# Mutational study of a nanobody against a Nitrospiraceae oxidoreductase

The target was an oxidoreductase molybdopterin-binding domain-containing protein from Nitrospiraceae, possibly a single domain of it: MQSLYFTRKTLTQLPSAHQVFELPTLMPGMNVRGVKLQALLDVVTLNVGADHVTFESQDGKFSACLTIKQAADFGILVYEQDGASFPSERGGPFRLVTPGLGDLCANVKQVGRVIFSKGLIPDSRPPQACPEKE

The starting binder was a nanobody (VHH) of 120 residues: DVQLVESGGGLVQAGGSLGLSCAASGTISSIPRMGWYRQAPGKQREMVATSNYDGRTNYADSAKGRFTISRDNAKNTVYLQMNSLKPEDTAVYYCNYLRLTATGTLLDYWGQGTQVTVSS

Residues are numbered sequentially along each chain, not by an antibody convention. All structures and binding outcomes described here are computational predictions, not measured results.

The site centred on target residues L40 to L46, where a helix runs into a loop, and included a nearby stretch from L4 to P15. In the starting complex, L98, L100 and L106 of the binder's CDR3 gathered around target V43. CDR1 met the target loop through P32, while N52 and R56 of CDR2 made polar contacts with target D42. Each round mutated the best design so far, called the template, and was judged against it.

## Round 1: L100V

Binder L100, which lay against target L4, T10 and V43 and shared a backbone hydrogen bond with V43, was shortened to valine. The modelled interface deteriorated, and the template was kept. No reliable pose emerged, but a shorter, β-branched side chain may have failed to reach across this largely nonpolar patch.

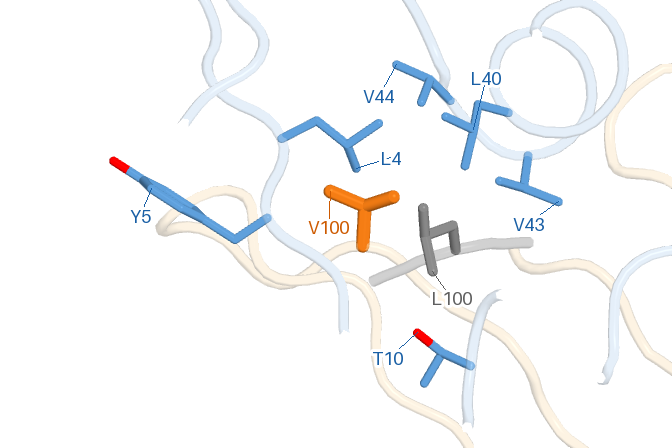
L100V is shown with the old side chain in gray, the new one in orange, and target L4, Y5, T10, L40, V43 and V44 in blue. These views use one predicted model apiece and draw its polar contacts as dashes; the text counts only contacts that most of the models share.

## Round 2: R56M/T103D

Methionine replaced binder R56, which formed a hydrogen bond to target Q38 and a salt bridge with D42, and aspartate replaced binder T103, which grazed target Y5. The pair came out behind in the prediction and was dropped. Its placement was uncertain. Losing the arginine's polar contacts may have been costly in this template, although the round could not separate the two mutations.

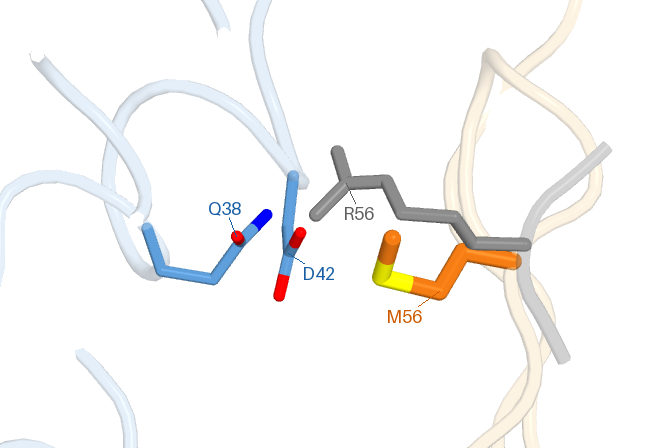
R56M is shown with target Q38 and D42.

## Round 3: L100F

The binder leucine lodged among target L4, T10 and V43 was next enlarged to phenylalanine. Predicted affinity fell, so L100 stayed. The new contacts could not be assigned, but with both a smaller and a larger hydrophobic residue disfavored, the position appeared to select for shape.

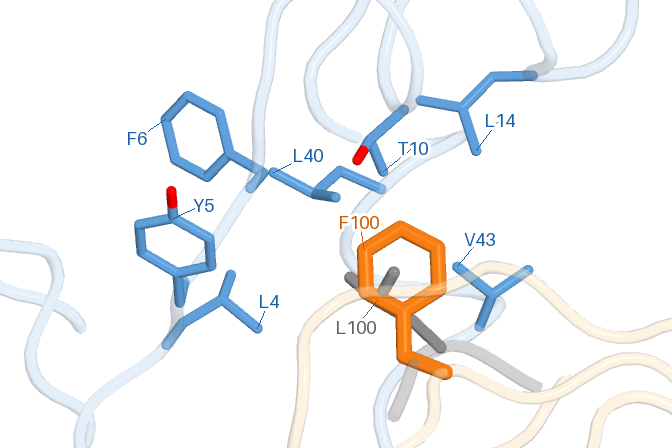
L100F is laid onto the earlier pose, near target L4, F6, T10, L14 and V43.

## Round 4: T101Y/G104I

In CDR3, T101 lightly touched target Y5, and the backbone of G104 formed a hydrogen bond to target T10. With tyrosine and isoleucine in their respective places, the modelled interaction got weaker, and neither was retained. No dependable pose was found. Glycine permits backbone angles that isoleucine resists, so the loop may have been distorted, though the bulky tyrosine could equally have been responsible.

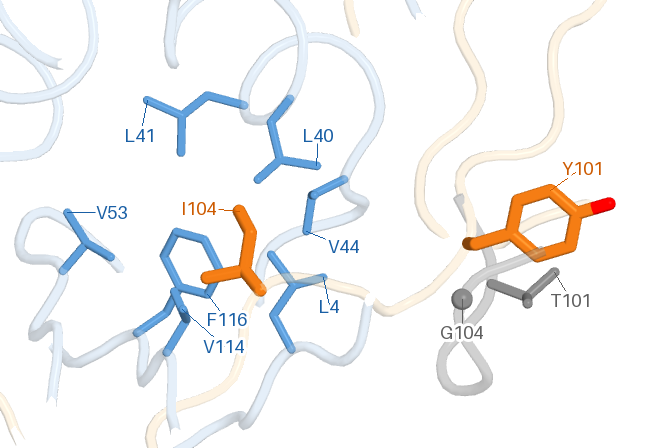
T101Y/G104I is laid onto the earlier pose, with target L4, L40, L41, V44 and F116.

## Round 5: P32Y

Tyrosine replaced P32 of CDR1, which rested against target V43, V44 and T45. The variant came out behind in the prediction and was set aside. Its binding geometry remained unresolved, but a large aromatic ring plausibly had too little room so close to the target loop.

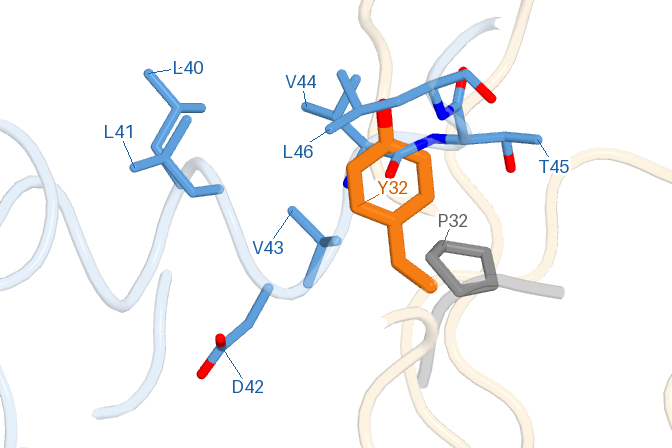
P32Y is laid onto the earlier pose, beside target L40 to L46.

## Round 6: P32V

The same binder proline, adjoining target V43 to T45, was changed to valine, a residue of similar size. The modelled interface deteriorated, leaving P32 in place. There was no trustworthy pose to inspect. Since bulk alone could hardly explain both substitutions, proline's restraint on the CDR1 backbone may have mattered.

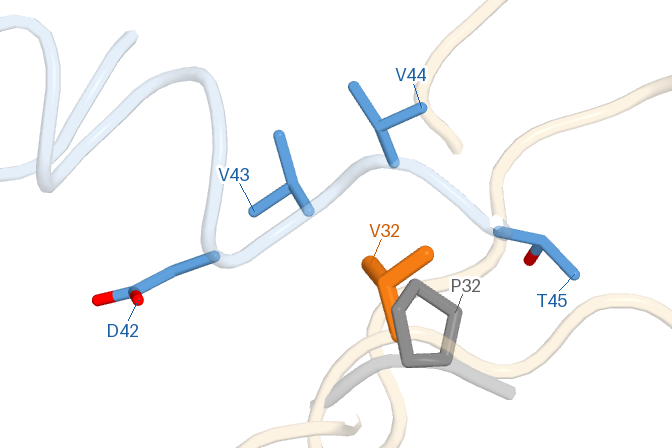
P32V is laid onto the earlier pose, beside target D42, V43, V44 and T45.

## Round 7: S30T

Binder S30, in glancing contact with target T45, gained a methyl group by becoming threonine. Predicted affinity was essentially unchanged, and the template kept serine. T30 sat more fully against target T45, but this small added contact apparently counted for little.

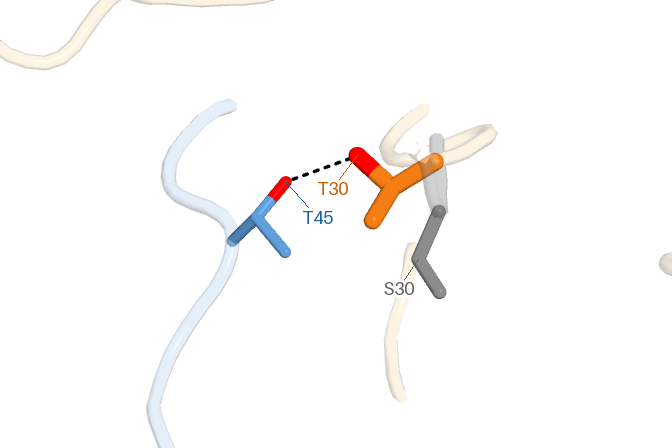
S30T is shown with target T45.

## Round 8: L106N

Asparagine replaced L106 of CDR3, which nestled against target Q13, L14 and V43. The modelled interaction got weaker, and the mutation was discarded. Although the variant could not be placed reliably, a polar amide was probably a poor cover for the target's leucine and valine side chains.

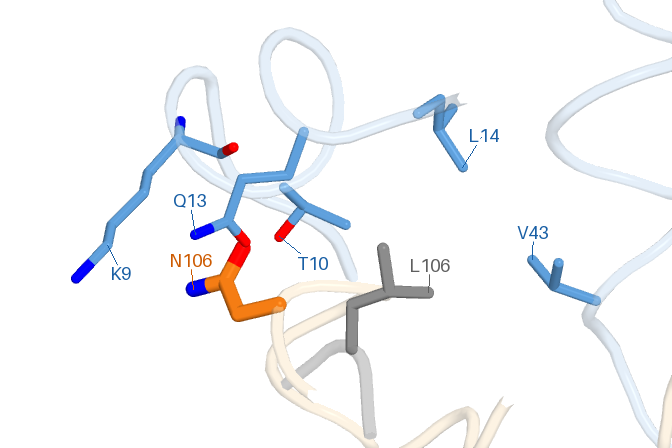
L106N is laid onto the earlier pose, near target K9, T10, Q13, L14 and V43.

## Round 9: L106M

Binder L106 was then changed to methionine, keeping a nonpolar group opposite target Q13, L14 and V43. Predicted affinity fell, and leucine was retained. The pose was again doubtful. Hydrophobicity alone seemed insufficient, perhaps because a flexible, unbranched chain could not reproduce leucine's fit.

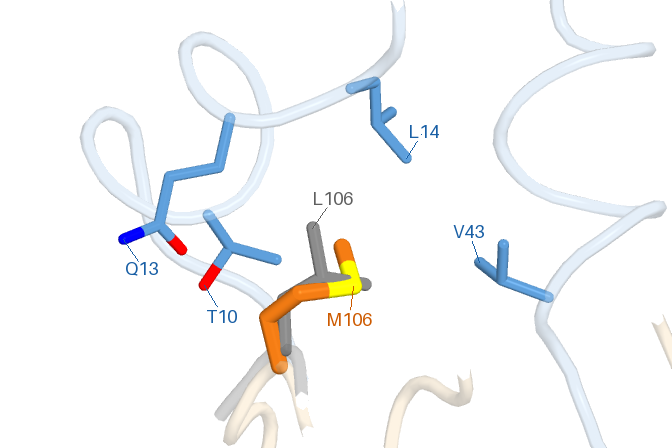
L106M is shown with target T10, Q13, L14 and V43.

## Round 10: L98M

The same substitution was made at binder L98, another CDR3 residue touching target V43. The modelled interface improved, and L98M entered the template. M98 also contacted target V43, so the contacts did not explain the gain. A longer, more adaptable side chain may simply have fitted this side of the valine better.

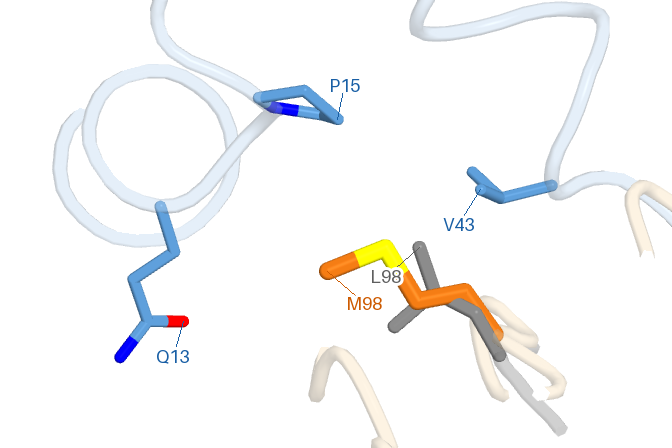
L98M is shown with target Q13, P15 and V43.

## Round 11: L106Y

On the new template, tyrosine replaced binder L106, still seated against target Q13, L14 and V43. The variant came out far behind in the prediction and was rejected. No credible pose was obtained. The ring may have been too large for the space, and its hydroxyl may have lacked a partner.

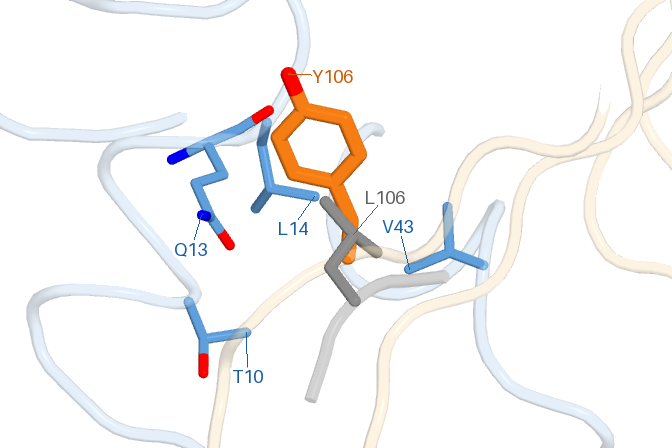
L106Y is laid onto the earlier pose, near target T10, Q13, L14 and V43.

## Round 12: L106F

Phenylalanine, which lacks that hydroxyl, next took the place of binder L106 beside target Q13, L14 and V43. Predicted affinity fell sharply, and the template stood. This variant also lacked a reliable pose, but the similar losses implicated the ring itself. Together, the substitutions at this position suggested a recess closely matched to leucine.

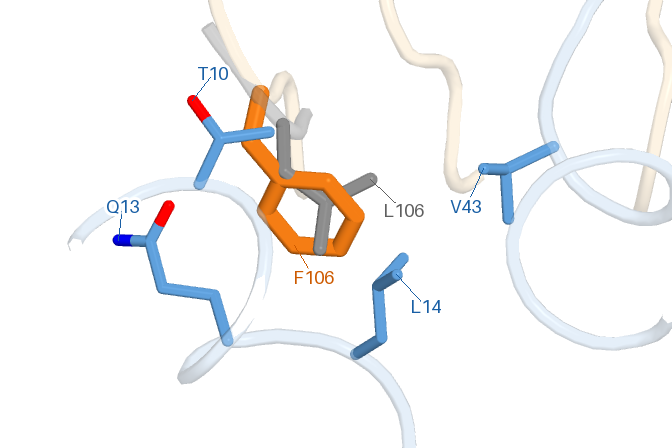
L106F is shown with target T10, Q13, L14 and V43.

## Round 13: T103D

Binder T103, which only brushed target Y5, was now changed to aspartate alone. The modelled interaction stayed about as strong, and the mutation was not adopted. D103 remained just as marginal to target Y5. This tolerance pointed to R56M as the likelier cause of the loss in round 2, although the template had since changed.

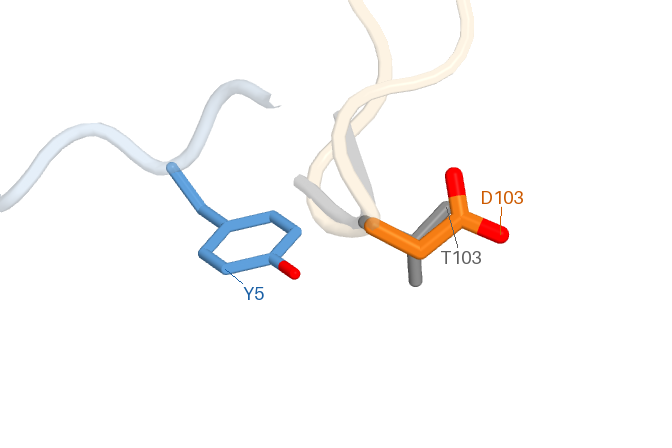
T103D is shown with target Y5.

## Round 14: D54F

D54 of CDR2, which had no persistent contact with the target, was replaced by phenylalanine. Predicted affinity rose, and D54F joined L98M in the template. The ring lay against target L46. Elsewhere, binder S30 gained a hydrogen bond to target T45, and binder R33 came into contact with target V43. Exchanging a carboxylate for an aromatic ring probably let CDR2 bury nonpolar surface that it had left unused.

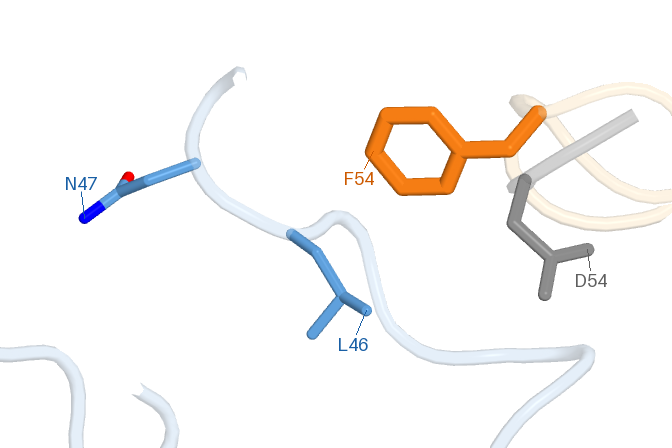
D54F is shown near target L46 and N47, with the old binder laid onto the new pose.

## Round 15: M98L

Binder M98, by now touching both target P15 and V43, was returned to leucine. The modelled interface deteriorated, so methionine stayed. L98 reached the same target residues, but the contact between binder R33 and target V43 disappeared. Methionine had thus been preferred in two backgrounds, possibly because it better accommodated the surrounding side chains.

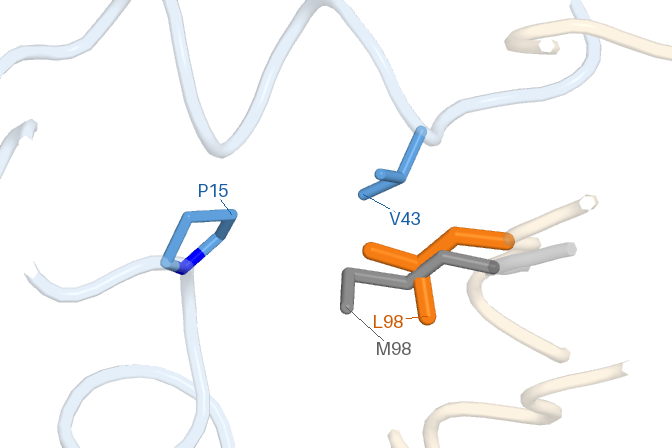
M98L is shown with target P15 and V43.

## Round 16: S29D

Aspartate replaced S29 of CDR1, which made no lasting contact with the target. The variant came out about level in the prediction and was not carried forward. D29 found no partner either, and its charge presumably faced solvent.

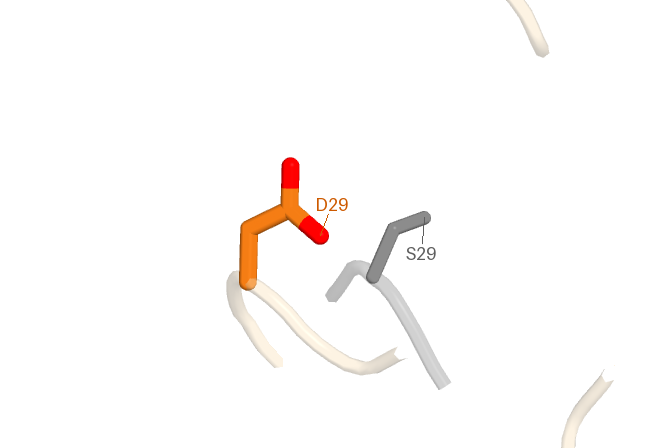
S29D is shown with no target residue close enough to be drawn.

## Round 17: S30T/R56M

Threonine replaced binder S30, which touched and hydrogen-bonded to target T45, and methionine replaced binder R56, whose salt bridge was now with target D73. The modelled interaction got stronger, and both mutations entered the template.

T30 only skimmed target T45 and L46, whereas M56 settled against the helical target residues I68 and A72. Binder R33 gained a salt bridge and a backbone hydrogen bond with target D42, and binder P32 exchanged its contact with target V43 for one with T45. Neither mutation could be credited alone. The contrast with round 2 suggested a dependence on context: with F54 present, methionine may have extended a nonpolar patch while R33 supplied the positive charge for target D42.

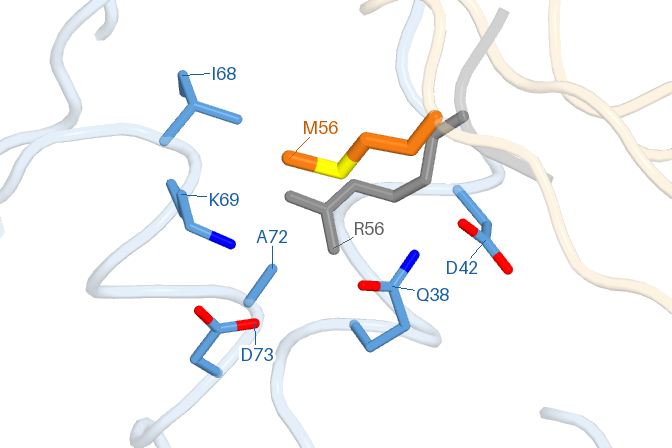
R56M is shown with target Q38, D42, I68, K69, A72 and D73.

## Round 18: R33F/Y53K

Binder R33, which touched target D42 and V43 and held D42 by a salt bridge and a backbone hydrogen bond, became phenylalanine. Binder Y53, which lay over target T45 and L46 and hydrogen-bonded to the backbone of V48, became lysine. Predicted affinity fell steeply, and the template was kept.

F33 still touched target D42 and V43 but made neither polar interaction, and K53 hydrogen-bonded to the target backbone at L41, D42 and V44. Binder P32 and R99 lost contact with target T45, as did F54 with target F116. The lysine's bonds apparently could not offset the missing salt bridge and disturbed packing, though each mutation's share remained unknown.

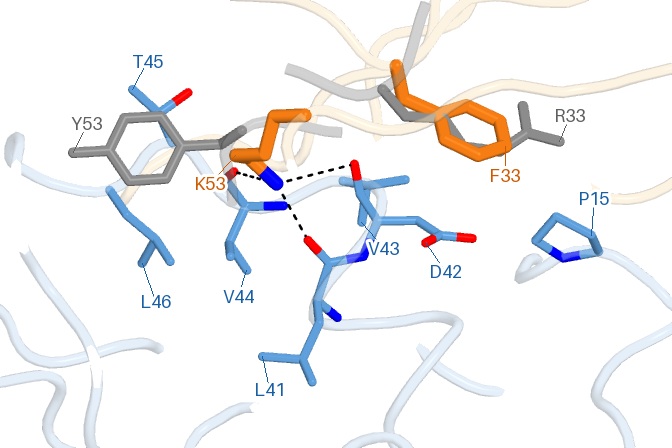
R33F/Y53K is shown with target P15 and L41 to L46.

## The design carrying S30T/D54F/R56M/L98M

The best design overall was the template established in round 17: DVQLVESGGGLVQAGGSLGLSCAASGTISTIPRMGWYRQAPGKQREMVATSNYFGMTNYADSAKGRFTISRDNAKNTVYLQMNSLKPEDTAVYYCNYMRLTATGTLLDYWGQGTQVTVSS

It came out far ahead of the starting nanobody in the prediction, and its interface was modelled with moderate confidence.

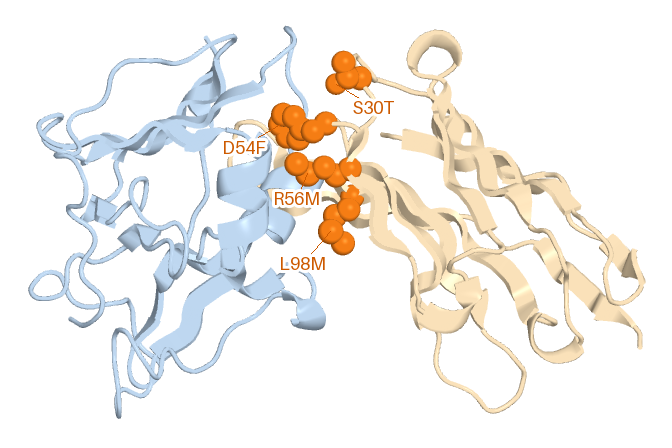
The whole final complex is shown with the target in pale blue, the binder in pale orange and the side chains of S30T/D54F/R56M/L98M as orange spheres.

## What the predictions favored

The predictions favored closely fitted aliphatic side chains around target V43: leucine at binder positions 100 and 106, and methionine at 98. Backbone hydrogen bonds from L100 to target V43 and from G104 to target T10 accompanied this cluster.

In CDR2 they favored a second nonpolar patch. F54 ultimately contacted target L41, V44, L46, I68 and F116, and M56 covered target I68 and A72, although M56 was part of a gain only alongside T30, F54 and M98. The preferred design also met the acidic target D42 with the positive R33 and the hydrogen-bonding N52, while binder P32, Y53 and R99 surrounded target T45.

Aspartate at the peripheral binder positions 29 and 103 made little difference. The predictions disfavored every tested replacement of P32, L100 and L106, above all aromatic rings at 106, as well as T101Y/G104I, R56M/T103D on the starting design and, strongly, R33F/Y53K. On this evidence, the target is expected to prefer a binder that preserves the snug leucines and the proline, keeps a positive partner for target D42, and presents hydrophobic side chains to the surface around target L46 and I68.